Researcher: The target is SigV, an RNA polymerase sigma factor from Sedimentisphaera, or possibly one domain of it. The site is a broad, mostly helical surface mixing hydrophobic and charged side chains.

Target sequence: MSNKSSKTKEFTNLLTANYPRIYNFILTLVPNKADADDIMQDTSVIMLQKFDSFRPDSDFVSWAAQIAKYECLKYYRKKRRKSVFTSEVFELLAEEAQYQQDELNKRIEALKTCVSKQNSKDCRLIDMRYFKGMKLREIAEQTERSLQSVFRSFSRIHLNLIKCVRNTLEREGL

Starting minibinder, 68 residues: MELTEKGVRELVKRAKEIEEEAEEEEREAAEENPSYPYNEELAQILRHYRMEKLGEDVPKILEAVLSQ

The predicted pose of the binder on its target:
């Protein structure tokens, strides 16, 4: 197996796992869905080209955000909108995008902690719904439960997760 | 297998489709049953959780990209 095959798999894993965080950073900085989609595409190609220089012990999303920031700057310079898009204004927008990304990361980490605290039965339901992508009717069939019973389980799970995430973030001063 | 510029663009398209499908499924569940609350904050976090889990299971995503 060549080094390219191993790096292809690693890059694919990292990009897929972190796609929403990178896209949200871009969308915060460029709040136009079509343009953000194009920038995400171009950013991902540049990420592939530069992946040999990515250090495995560093933060992939932070590394990707640096590339995305540059691509967003290129986007604004092409638009030539004098009243809004100076270098100073762009840096303020980029700082806000980074702040929003940091806040999102804290919420995701809190969620992962809270999911791990659920009992084993609820963890299996969460995995079926959110990891395996099963519809609620499919879950009801597989668990031999009524659809309404499954709804009640997920309503309880959602309330538990919401409370747990908020409590976790409050303990961390957020 | 080697990942090309075209392959990366297809991977991004597929990742976007998966995230959009997940959001639609959550919204449909909330519309179908009023006792299934749609919470935008929780839905966003759960979508990220799902994508992280899919990244850990690369074969599903890679098969989609390579089957084109």

Modeller: All the structures are computed, and each verdict on binding comes from a prediction about the interface, not a measurement. Each variant is made from, and compared with, the best design so far, called the reference.

Researcher: What does L11V/E26D do? Binder L11 rests on target T12 and L15, while binder E26 forms a salt bridge with target R129 and a hydrogen bond with Y130.

Modeller: Predicted binding is about the same, so the reference stands. The shorter side chains keep the packing and the salt bridge, which apparently suffices without the hydrogen bond.

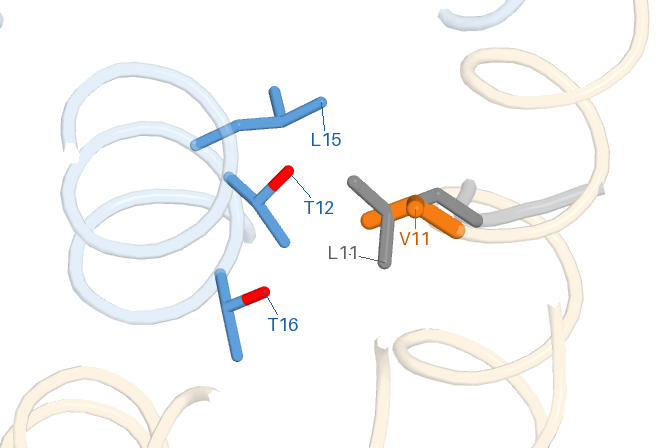
L11V beside target T12, L15 and T16, with the old side chain gray, the new one orange and target residues blue. Dashes in these pictures mark polar contacts in a single prediction; the description keeps to bonds found in a majority of the models.

Researcher: And E52S? That glutamate forms salt bridges with target R21 and K112.

Modeller: It performs comparably in silico and is not kept. Serine only grazes target A17 and K112. The salt bridges may add little, or new packing elsewhere, including binder Y49 on target V115 and I126, may compensate.

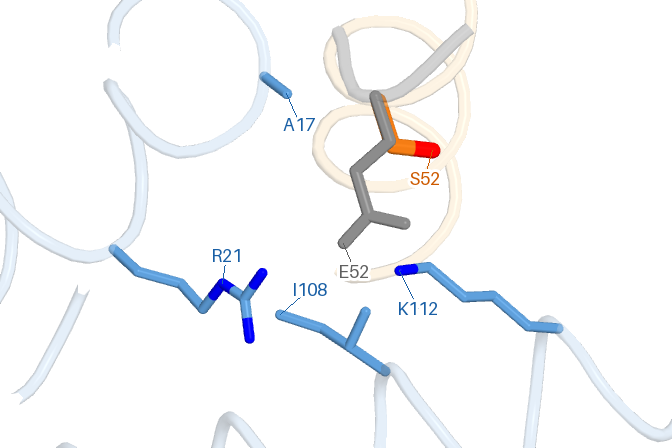
E52S with target A17, R21, I108 and K112.

Researcher: Binder D57, in a loop, hardly reaches target F131. What about D57T?

Modeller: The prediction is essentially unchanged, and so is the reference. Threonine does settle against F131, to no evident benefit.

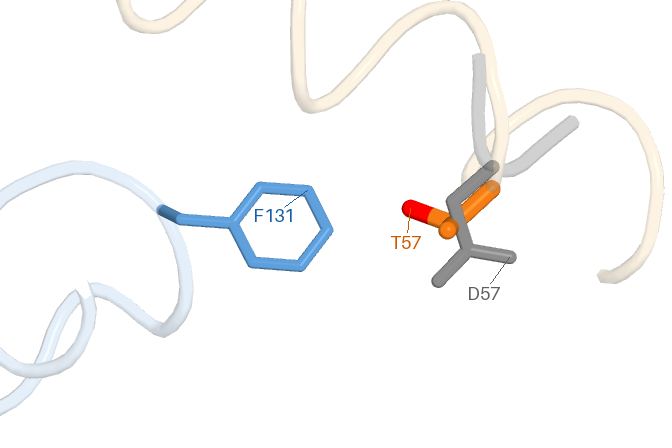
D57T next to target F131.

Researcher: A15I changes a first-helix alanine that lies against target Y19. How does it fare?

Modeller: It is predicted to boost binding and becomes the reference. Isoleucine contacts both T16 and Y19 on the target, probably filling space that a lone methyl group leaves open.

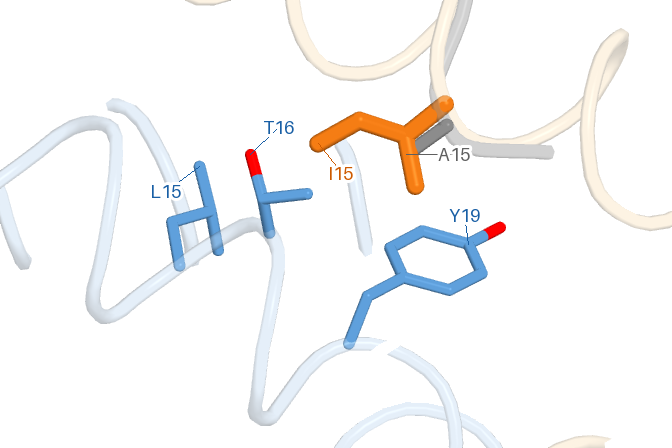
A15I with target L15, T16 and Y19.

Researcher: Consider H48F/R50D/L54A in the second helix. H48 sits among target P20, R21, L104 and I108 and hydrogen-bonds to N24. R50 lies on target Y130 and bonds to its backbone, and L54 touches target T16.

Modeller: This variant underperforms in silico and is dropped. Phenylalanine loses R21 and N24, aspartate touches Y130 without the hydrogen bond, and alanine makes no steady contact. Any of these could contribute.

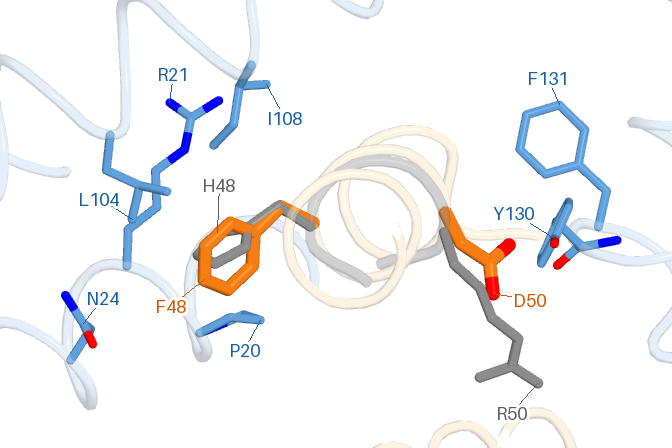
H48F and R50D with target P20, R21, N24, L104, I108, Y130 and F131.

Researcher: What if R50M alone replaces that arginine, which packs against and bonds to target Y130?

Modeller: Predicted binding is stronger, and M50 is carried forward. Methionine stays on Y130 without the hydrogen bond. The aromatic surface there seems to prefer a flexible, uncharged neighbor.

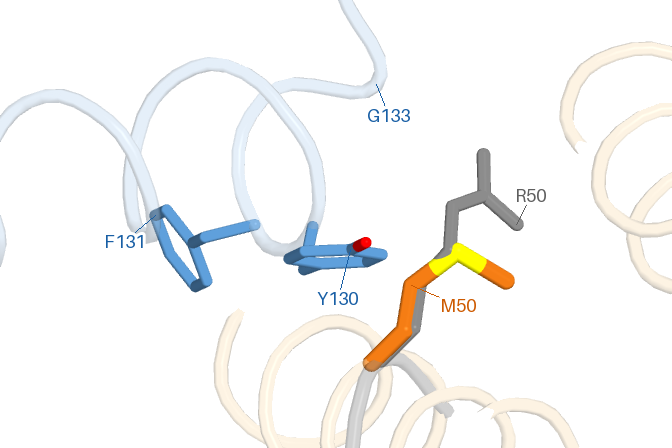
R50M beside target Y130, F131 and G133.

Researcher: How about E19F/H48T/M51K? Binder E19 and M51 both touch target P20, and H48 contacts P20, R21, L104 and I108.

Modeller: The combination is predicted to bind more weakly, so it is set aside. Phenylalanine covers target Y19 and P20, but threonine retains only I108, and lysine just brushes T16 and A17. Thinner packing around P20 is a plausible cause, though no mutation is isolated.

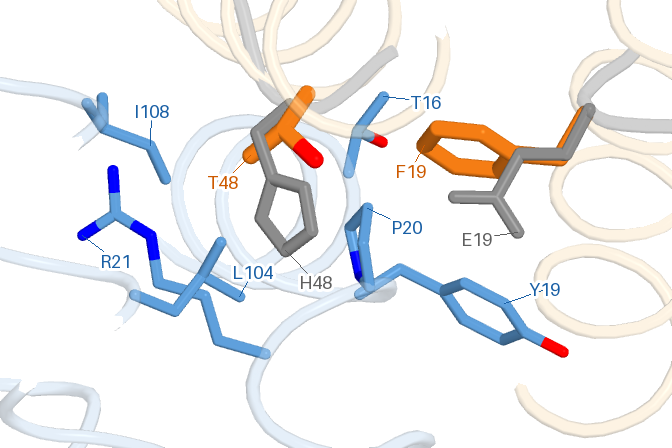
H48T and E19F with target T16, Y19, P20, R21, L104 and I108.

Researcher: Binder L46, in the second helix, lies against target L111 and Y130. What happens with L46N?

Modeller: Predicted binding is far weaker, and leucine stays. Asparagine touches Y130 but loses L111, and binder I45 loses target I108. A polar amide is probably a poor match for this hydrophobic patch.

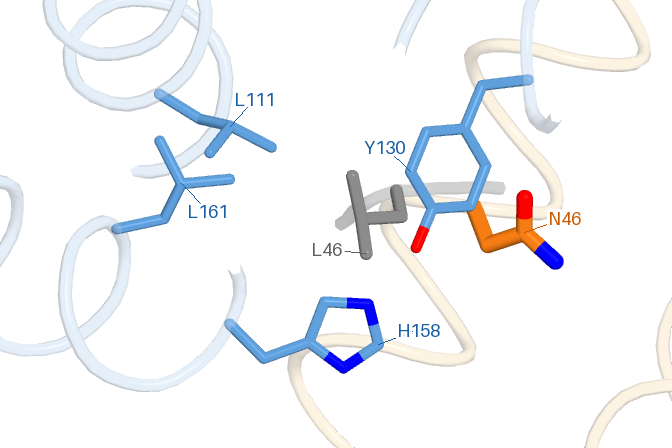
L46N with target L111, Y130, H158 and L161.

Researcher: And I15V, where the isoleucine contacts target T16 and Y19?

Modeller: It is level with the reference in silico, so I15 remains. Valine reaches the same residues, suggesting that either branched side chain fills the space adequately.

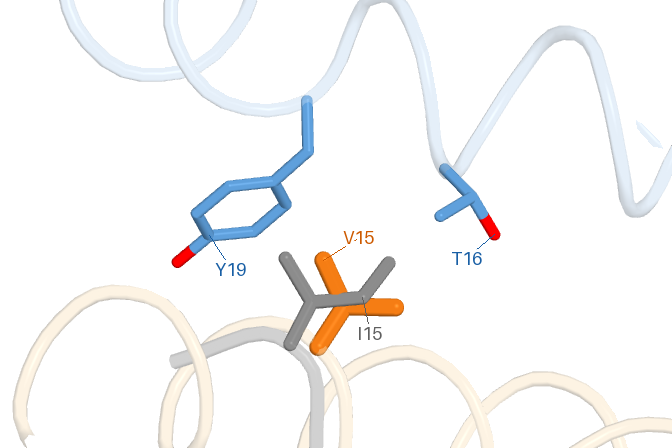
I15V beside target T16 and Y19.

Researcher: What does Q44K/V58A do? Binder Q44 only skims target N24, L104 and R107, while V58, in a loop, rests on target K9 and N13.

Modeller: The pair outperforms the reference in silico and replaces it. Lysine hydrogen-bonds to N24 and lies along L104, while alanine only lightly touches N13 and T16. Binder E25 also gains a salt bridge with target K135. The longer reach of lysine may help, but the two mutations' effects cannot be separated.

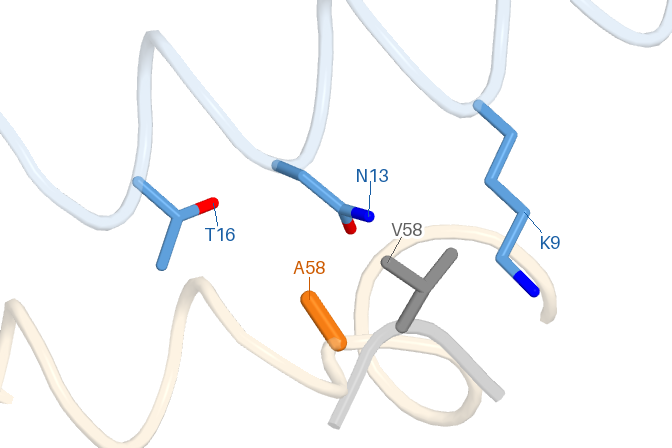
V58A with target K9, N13 and T16.

Researcher: Binder I45 contacts target R107, I108, L111 and V165. How does I45S compare?

Modeller: Predicted binding hardly moves, and the reference keeps isoleucine. Serine holds on to L111 alone, so the contacts do not explain this tolerance.

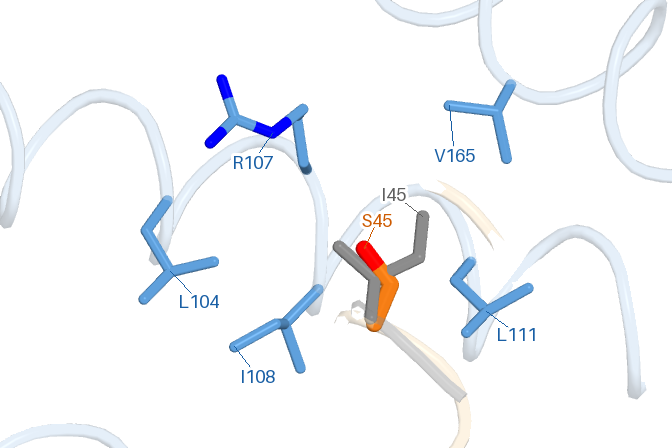
I45S with target L104, R107, I108, L111 and V165.

Researcher: And M50K? The methionine now lies across target Y130 and F131.

Modeller: That is predicted to diminish binding, so M50 stays. Lysine keeps Y130 but loses F131. Since methionine also does better than arginine, this patch probably disfavors positive charge.

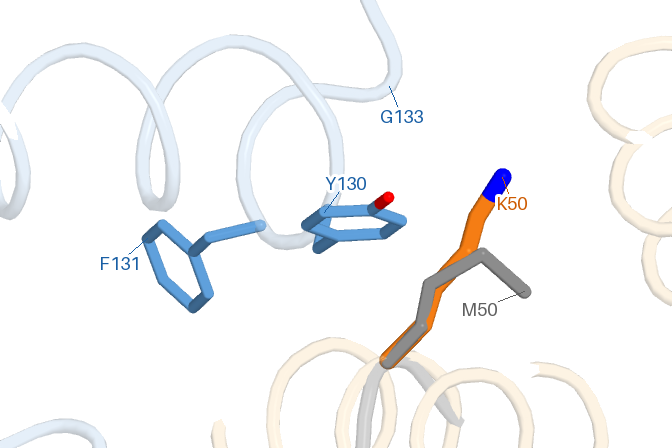
M50K beside target Y130, F131 and G133.

Researcher: Y36I alters the loop between the first two helices. The tyrosine hydrogen-bonds to target Y130 and nestles among L136, F151, F154 and H158.

Modeller: The variant is predicted to bind more weakly and is discarded. Isoleucine keeps only F151, and neighboring binder P37 loses target S155. A compact, branched side chain probably cannot span this pocket as a ring does.

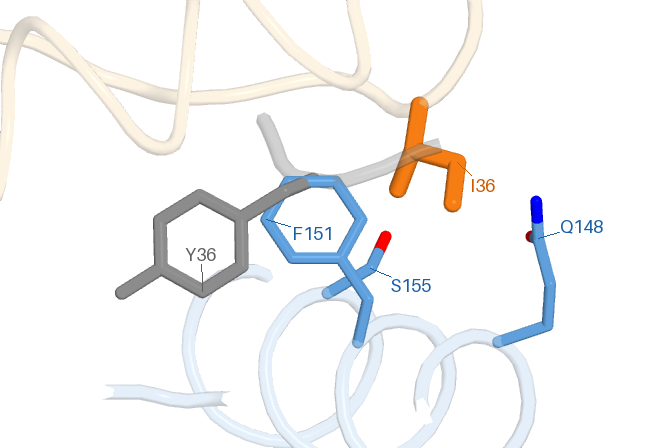
Y36I with target Q148, F151 and S155, the old binder laid onto the new pose.

Researcher: What about V8A/E19Y/H48Y? Binder V8 touches target S44, V45 and L48. Binder E19 lies on target Y19 and P20, and H48 on target P20, R21, L104 and I108.

Modeller: This one is predicted to bind more tightly and becomes the reference. Binder Y48 keeps the histidine's packing and adds a hydrogen bond to the P20 backbone. The tyrosine at binder position 19 keeps the glutamate's partners, while A8 retains only target L48. Larger rings around P20 may help, but no single mutation can take the credit, and the earlier variants with phenylalanine at 19 or 48, among other changes, underperform in silico.

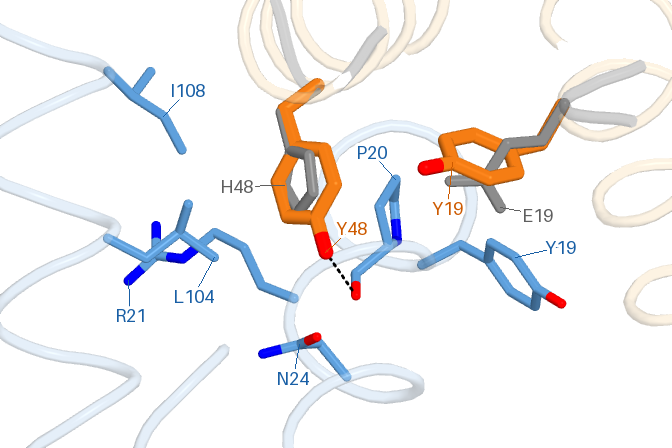
H48Y and E19Y with target Y19, P20, R21, N24, L104 and I108.

Researcher: How does E20R/Y36W fare? Binder E20 forms a salt bridge with target K33, and Y36 contacts target L136, F151 and H158.

Modeller: There is no clear change in predicted binding, so neither mutation is kept. Arginine gives up the salt bridge and barely meets target Y23 and D37. Tryptophan keeps the tyrosine's partners and adds F154. The pocket seems to accept a larger ring, although opposing effects could be cancelling.

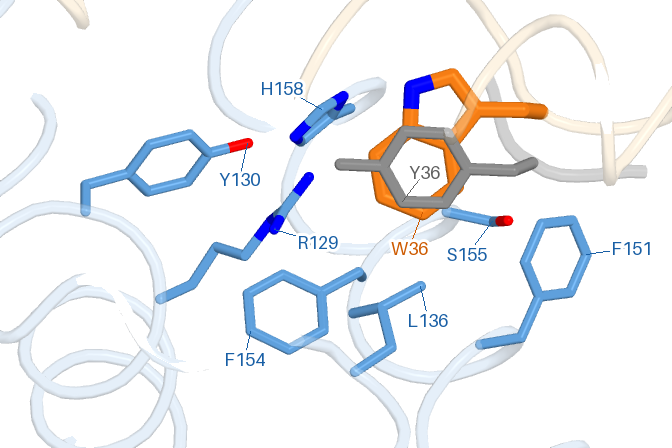
Y36W with target R129, Y130, L136, F151, F154, S155 and H158.

Researcher: And L46D, at the leucine resting on target L111 and Y130?

Modeller: It underperforms by a wide margin in silico and is rejected. Like asparagine, aspartate keeps Y130 and loses L111. Because the neutral amide is also very costly, the likely problem is replacing hydrophobic packing with a polar group, beyond any effect of charge.

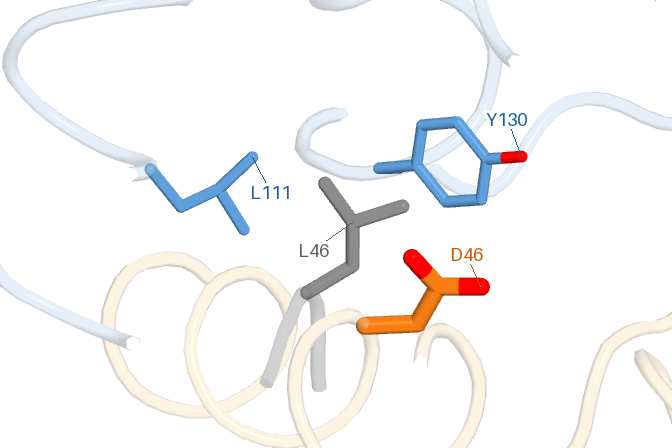
L46D beside target L111 and Y130.

Researcher: What does Y36F do to the tyrosine that sits against target L136, F151 and H158?

Modeller: Predicted binding is similar, leaving the reference in place. Phenylalanine contacts target F151, F154, S155 and H158. Set beside the isoleucine and tryptophan variants, this suggests that the ring matters and the hydroxyl is dispensable.

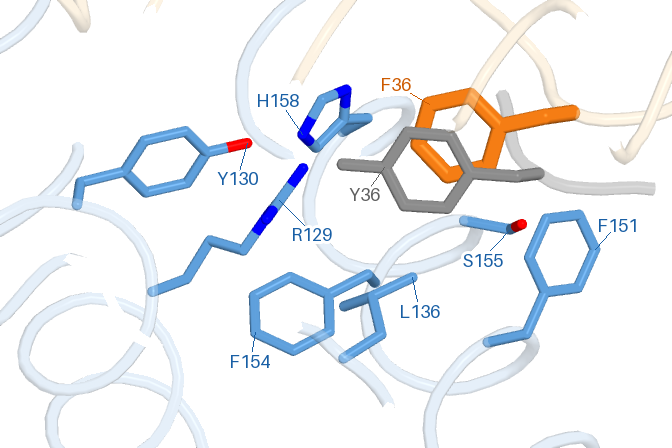
Y36F with target R129, Y130, L136, F151, F154, S155 and H158.

Researcher: Which design is best overall?

Modeller: The one carrying V8A/A15I/E19Y/Q44K/H48Y/R50M/V58A. Its predicted binding is far stronger than that of the start, and its interface is modelled with confidence.

Final sequence: MELTEKGARELVKRIKEIYEEAEEEEREAAEENPSYPYNEELAKILRYYMMEKLGEDAPKILEAVLSQ

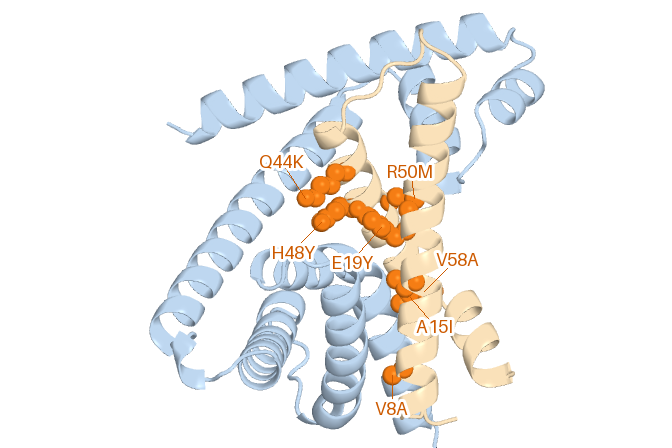
The whole final complex, with the target pale blue, the binder pale orange and side chains that differ from the start as orange spheres.

Researcher: So what does this target want from a binder?

Modeller: The predictions favor hydrophobic side chains at a few specific places. The clearest are leucine at binder 46, against target L111 and Y130, and an aromatic ring at binder 36, near target F151 and H158. They also favor methionine at binder 50, over target Y130 and F131, and isoleucine or valine at binder 15, against target T16 and Y19. Tyrosines at binder 19 and 48 around target P20, and lysine at binder 44 near target N24, have support only as parts of combinations.

Binder 45, 52 and 57 tolerate the small polar replacements tried, so a contact alone does not make a position important. What the predictions advise against is a polar or charged residue at binder 46, positive charge at 50, alanine at 15, and trading the ring at 36 for a branched aliphatic side chain.